Engineer: The target is [ribosomal protein bS18]-alanine N-acetyltransferase from Bacillota.

Target sequence: MLLQDLDQVLQVERRAFTAPWSRAAFLGELVENKLARYVVAELDGRVVGYGGLWLILDEGHVTNIAVDPDYRGRKLGDKLLRTLMSLCAANGGRKMTLEVRVSNTVAQNLYRKYGFERVGLRKGYYTDNKEDAIIMWVDLPPMDRVTAGGELI

Starting minibinder: MNYDSLNVTYEDLKEDIELLKEAAEKGDKEEFDILLKIAALRFRRYLEMNGKDKERSESLYKSLKEVAEKQGEKYLVRFFDFLYNRFILGER

The predicted pose of the binder on its target:
Amino acid sequence: MLLQDLDQVLQVERRAFTAPWSRAAFLGELVENKLARYVVAELDGRVVGYGGLWLILDEGHVTNIAVDPDYRGRKLGDKLLRTLMSLCAANGGRKMTLEVRVSNTVAQNLYRKYGFERVGLRKGYYTDNKEDAIIMWVDLPPMDRVTAGGELI
Amino acid sequence: MNYDSLNVTYEDLKEDIELLKEAAEKGDKEEFDILLKIAALRFRRYLEMNGKDKERSESLYKSLKEVAEKQGEKYLVRFFDFLYNRFILGER
Repeated sequence: MLLQDLDQVLQVERRAFTAPWSRAAFLGELVENKLARYVVAELDGRVVGYGGLWLILDEGHVTNIAVDPDYRGRKLGDKLLRTLMSLCAANGGRKMTLEVRVSNTVAQNLYRKYGFERVGLRKGYYTDNKEDAIIMWVDLPPMDRVTAGGELI
Repeated sequence: MNYDSLNVTYEDLKEDIELLKEAAEKGDKEEFDILLKIAALRFRRYLEMNGKDKERSESLYKSLKEVAEKQGEKYLVRFFDFLYNRFILGER
């Protein structure tokens, strides 16, 4: 993700979430946070998704994975997750974590496909509808031996 | 130090904060930076289990943020704000 992507990332953000992050929040992640790593998904030169994490010691803490609602069902979330996992492992990451709504069975199935396991539940986590969140963790193998769902070294 | 323990307690993080203060007093920036990263990961573990205790969780957040800001640390301050928003306030 580059500063020039930010307007299109904000469009994805506003379409994907009821409580979108501000431009200032994304600027802070891109400019002021050396621990943050953000990627975009592009189709025909258009930003249609993004994902990000914080790498602290050997742990990747996912902030968001978002796909424009009009571009769902094209495995863009799968590609974003794989890219984040590869990026995390390449930078010395050995674990990753994220939070997901109990109602979001599609995302949960995607995460389980890549080895994420439920370790906890946070009741009333999401303020918009007081939905519970599942907390998931995965152990990462060395990058040169594993890509999720496929093998490339 | 084991920062991936699921049983991080309130007292564990209070001890982490005291170690951070001691490292800051010694002027040991390398030790402080490593201890702050460990405390940040342990604070996430604490909040995963105990974030419903808003009084203790907010007290720990304010103490960790204060210690980090006093040393001019900017990156992990943003991570503490992220954890506060998600685990204490329940916001993005």

Analyst: Every structure and binding outcome here is predicted by computation, not measured.

Engineer: The first mutant combines R44L and F79L. Binder R44 hydrogen-bonds to target H61 and T97 and pairs with E99, while binder F79 rests against target W54, I56 and H61.

Analyst: Predicted affinity is far lower, and no reliable binding arrangement emerges. Losing either the polar links or the aromatic surface could be responsible.

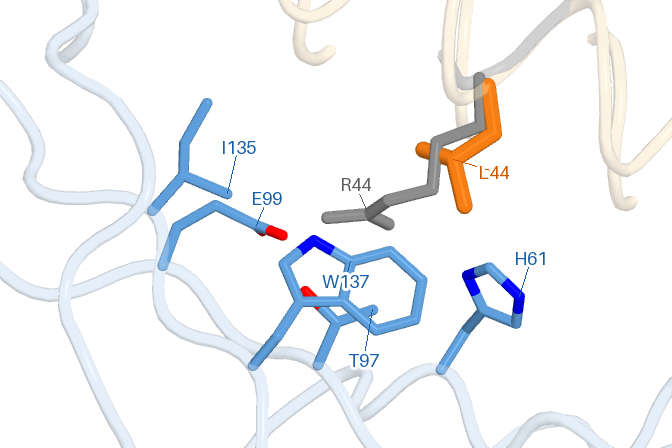
R44L overlaid on the earlier pose near target H61, T97 and E99, with the old side chain gray, the new one orange and target residues blue. These views use one predicted model apiece and draw its polar contacts as dashes; the text goes by what most predictions agree on, which may be fewer bonds.

Engineer: What about E48Q with Y75E? E48 touches target I135 and hydrogen-bonds to W137; Y75 lies along target residues E32 to L35.

Analyst: This has higher predicted affinity and becomes the current lead. Q48 hydrogen-bonds to target T97, E99 and W137, and E75 to the backbone of target K34. An amide probably suits E99 better than another acid, though either substitution could drive the gain.

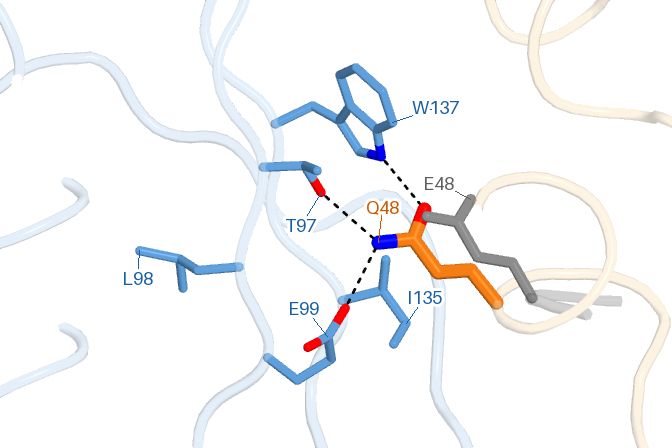
E48Q beside target T97, E99, I135 and W137.

Engineer: Suppose Q48M and E75L replace those hydrogen-bonding residues.

Analyst: Predicted affinity falls sharply. M48 keeps only target I135, and L75 touches target N33 and L35. Neither side chain can restore the hydrogen bonds, which likely matters.

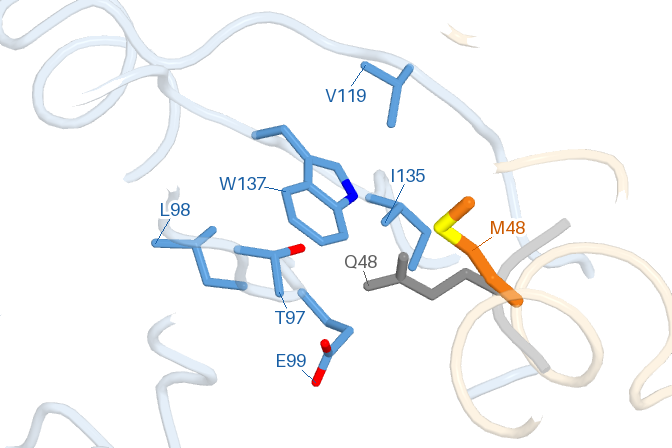
Q48M near target T97, E99, I135 and W137.

Engineer: And R44L with Q48I? In the current lead, both original residues reach target T97 and E99.

Analyst: The mutant is predicted to have much lower affinity. L44 retains only target H61, and I48 only target I135. Hydrocarbon side chains appear to leave this polar patch unsatisfied.

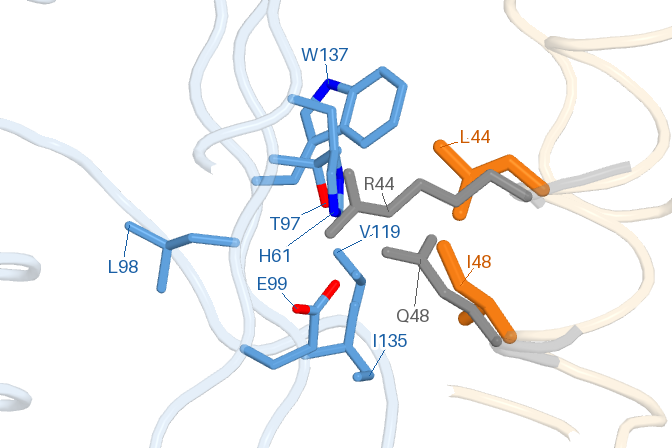
Q48I and R44L near target H61, T97, E99 and I135.

Engineer: Next are R44Y, at the salt bridge to target E99, and E75D, at the bond to target K34's backbone.

Analyst: Predicted affinity is about the same, so the lead stays. Y44 touches target H61 and T97 and hydrogen-bonds to E99, suggesting that a neutral donor can serve. D75 remains against target K34 and L35 without the hydrogen bond.

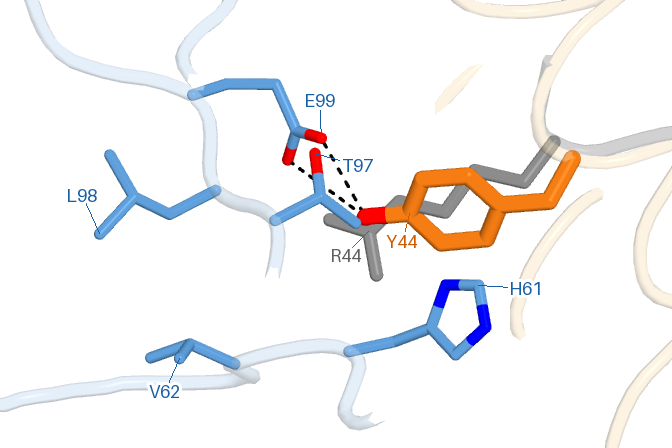
R44Y beside target H61, T97 and E99.

Engineer: How about E75R with R86A? E75 sits by target K34 and L35. R86, on the same helix, hydrogen-bonds to target N64 and the T63 backbone and touches Y125.

Analyst: Far lower affinity is predicted. A86 only grazes target Y125, and R75 touches target N33 instead. The lost bonds may be responsible, as may a positive charge near target K34.

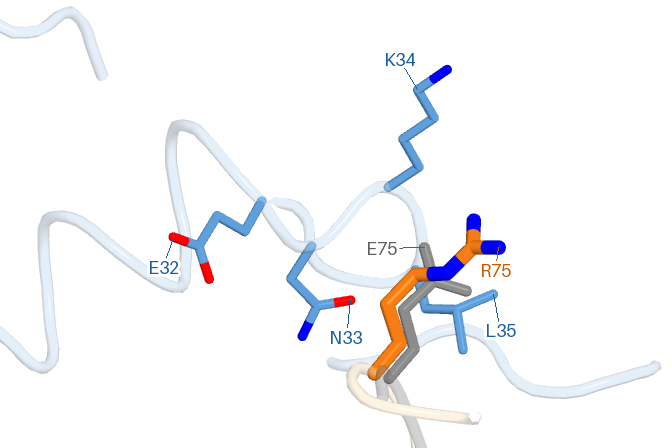
E75R near target E32, N33, K34 and L35.

Engineer: Take L19K and K37Q. L19 has no stable target contact, and K37 leans on target I56 and L57.

Analyst: Predicted affinity rises, making this the current lead. Q37 keeps the same neighbors, and K19 has no lasting contact either. Shedding charge beside hydrophobic residues might help, but the contacts don't explain the gain.

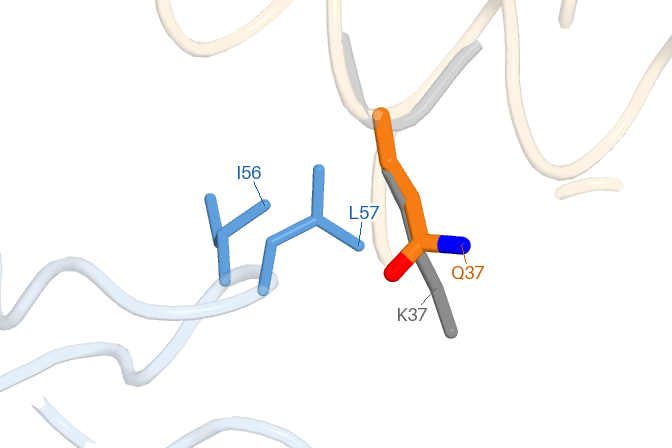
K37Q beside target I56 and L57.

Engineer: Now S5A and R92T. S5 brushes target K95. The terminal R92 pairs with target E13, lies against F17 and W21, and hydrogen-bonds to A19, W21 and N64.

Analyst: There is a large drop in predicted affinity. A5 has no steady partner, and T92 merely skims target F17, A19 and W21. Threonine's lack of reach and charge is the likelier cause.

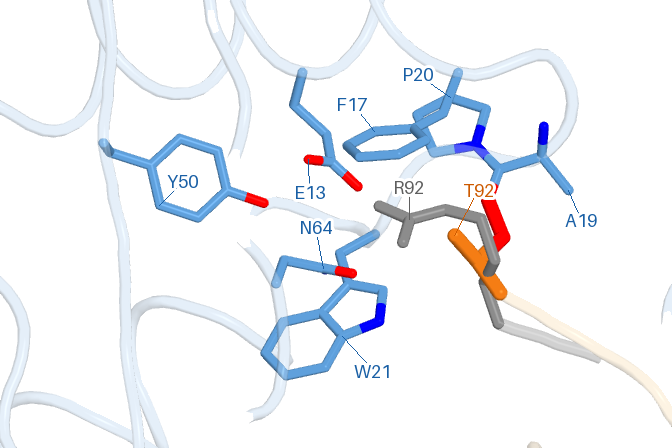
R92T near target E13, F17, A19, W21 and N64.

Engineer: What of M49L with R86K? M49 touches target V119, and R86 bonds to target T63 and N64.

Analyst: Predicted affinity is lower. L49 makes only faint contact with target V119 and G120. K86 gains a salt bridge to target E99 but loses both bonds, so charge alone may not replace arginine's branched donor group. M49L could also contribute.

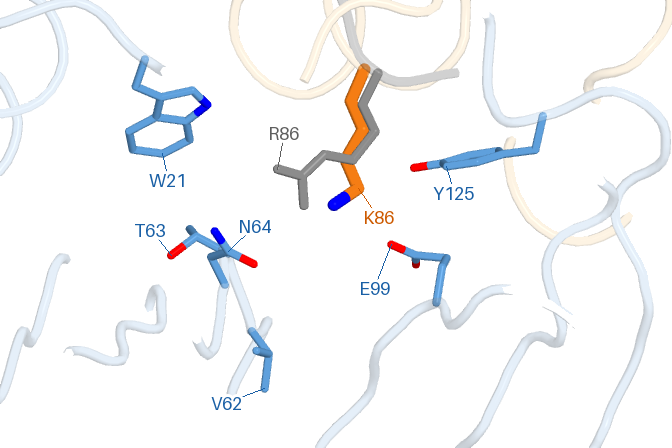
R86K near target T63, N64, E99 and Y125.

Engineer: Consider L41A and R78N. L41 contacts target I56, L57, E59 and H61, and R78 touches target W54.

Analyst: Predicted affinity hardly moves, and the lead stands. A41 loses most of that packing, while N78 still meets target W54. Binder I38 now reaches target L57, perhaps compensating.

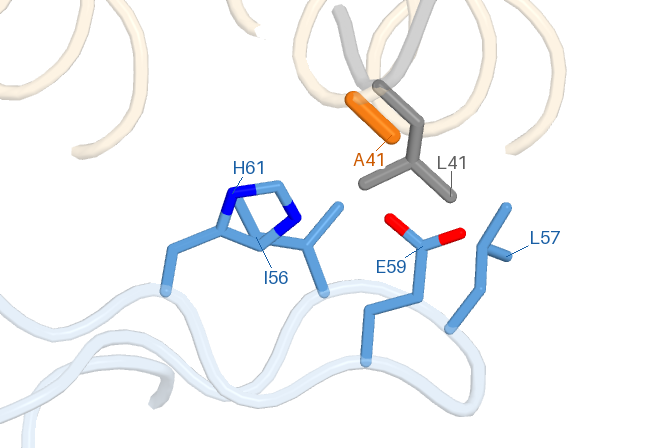
L41A near target I56, L57, E59 and H61.

Engineer: And R44K alone? The arginine bonds to target H61 and the V62 backbone, touches T97 and pairs with E99.

Analyst: Predicted affinity is higher, and this is now the current lead. K44 keeps the hydrogen bond to target H61 and the salt bridge to E99, but gives up V62 and T97. A slimmer cation may fit more easily, though the contacts don't show why it wins.

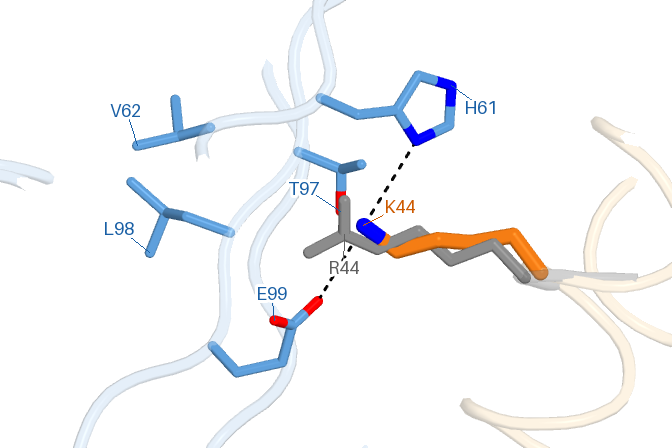
R44K beside target H61, T97 and E99.

Engineer: L6Q changes a loop residue lying against target V119 and W137.

Analyst: The prediction shows little change in affinity. Q6 only brushes target W137, and binder M1 and Y3 lose contacts too, so this packing seems dispensable. The lead is unchanged.

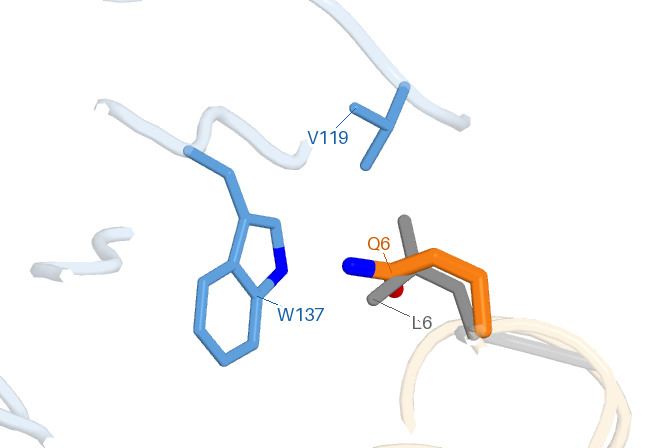
L6Q near target V119 and W137.

Engineer: What happens with Y3F and F79M? Y3 touches target V119, and F79 covers target W54 and I56.

Analyst: Affinity is predicted to be lower. Both replacements keep those partners, although binder R78 leaves target W54. Methionine may match that surface less well than a ring, but the missing hydroxyl at binder position 3 could also matter.

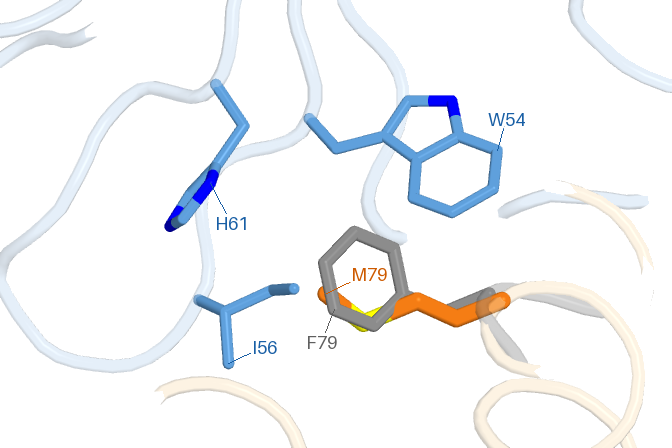
F79M beside target W54, I56 and H61.

Engineer: M1I replaces the residue touching target K95 and W137.

Analyst: Predicted affinity stays about level, so it isn't kept. I1 has no persistent target contact, again suggesting that the binder's N-terminus contributes little.

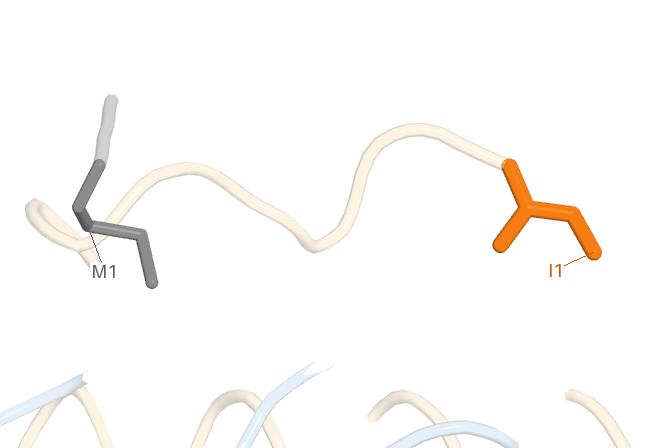
M1I with the old binder overlaid on the new pose and no target residue close enough to draw.

Engineer: Then Q37E with R86V? Q37 rests on target I56 and L57, and R86 still bonds to target T63 and N64.

Analyst: Predicted affinity comes out far lower. E37 keeps only target L57, and V86 only target Y125. Every mutant replacing R86 loses those bonds and fares worse, which implicates the arginine, although each carries another substitution.

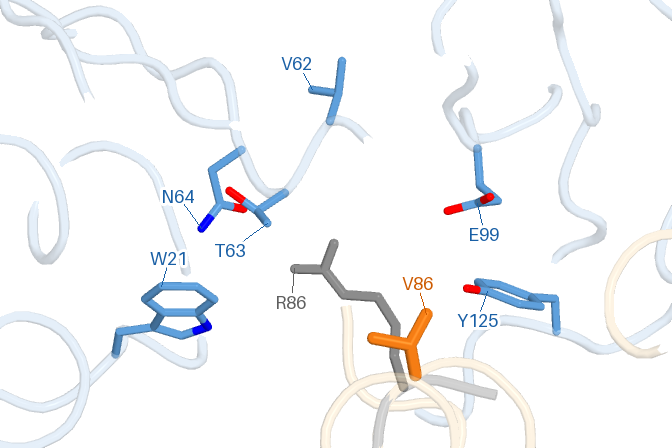
R86V near target T63, N64 and Y125.

Engineer: How do L41I and E75D fare? L41 spans target I56, L57, E59 and H61, while E75 now simply touches target K34 and L35.

Analyst: They leave predicted affinity roughly unchanged and aren't adopted. I41 retains target I56 and E59, and D75 keeps its neighbors. As with alanine, binder position 41 seems tolerant.

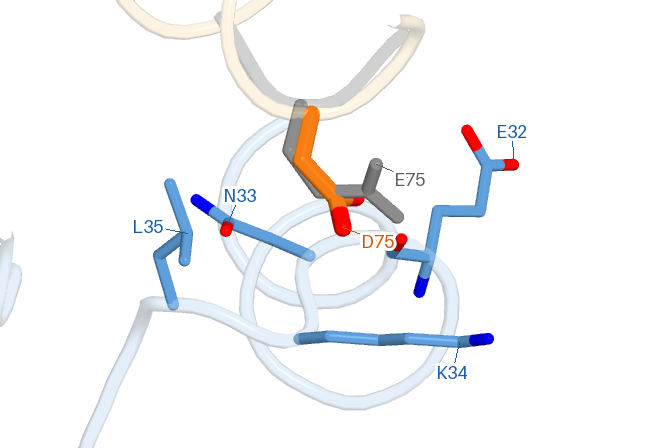
E75D near target E32, N33, K34 and L35.

Engineer: And E75D by itself, at that contact with target K34 and L35?

Analyst: Again, predicted affinity is about equal. D75 holds the same contacts, so the acid's length appears unimportant.

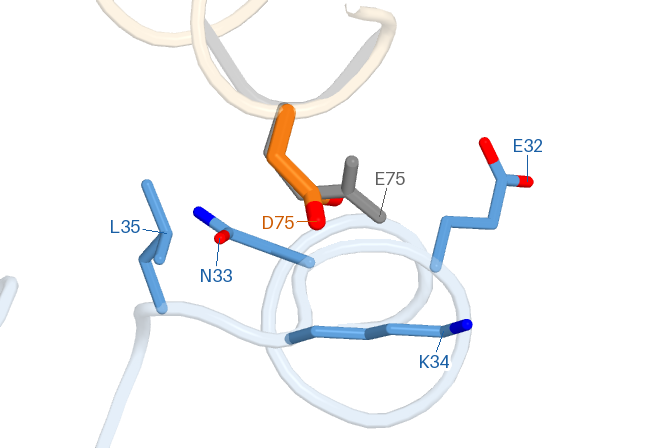
E75D beside target K34 and L35.

Engineer: Which design is best overall?

Analyst: The current lead, carrying L19K, K37Q, R44K, E48Q and Y75E. Its modeled interface is confident, and its predicted affinity is far higher than the starting design's.

Final sequence: MNYDSLNVTYEDLKEDIEKLKEAAEKGDKEEFDILLQIAALRFKRYLQMNGKDKERSESLYKSLKEVAEKQGEKELVRFFDFLYNRFILGER

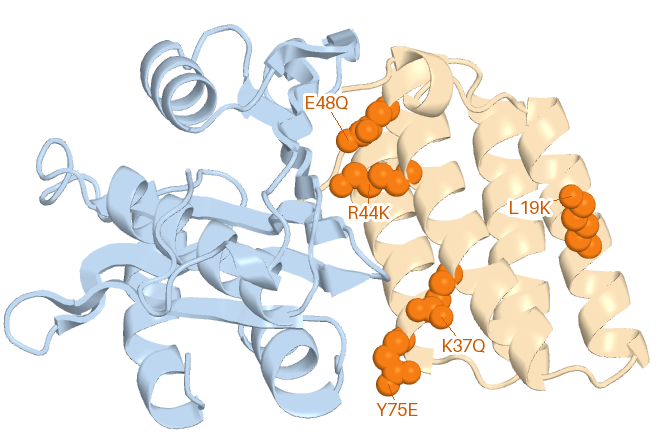
The final complex, with the target pale blue, the binder pale orange and side chains that differ from the start as orange spheres.

Engineer: What does this target want from a binder?

Analyst: The predictions favor polar partners for target H61, T97, E99 and W137: lysine at binder position 44 and glutamine at 48. They favor arginine at binder 86 for target T63 and N64, and at 92 for target E13, W21 and N64. Phenylalanine at binder 79 appears to suit target W54 and I56, glutamine at 37 suits I56 and L57, and either acid at 75 suits K34 and L35. Binder positions 1, 6, 41 and 78 look forgiving.

The predictions argue against purely hydrophobic side chains at binder 44 and 48, and against shortening R86 or R92. Most of this rests on paired substitutions, and R44K is the only gain isolated to a single change.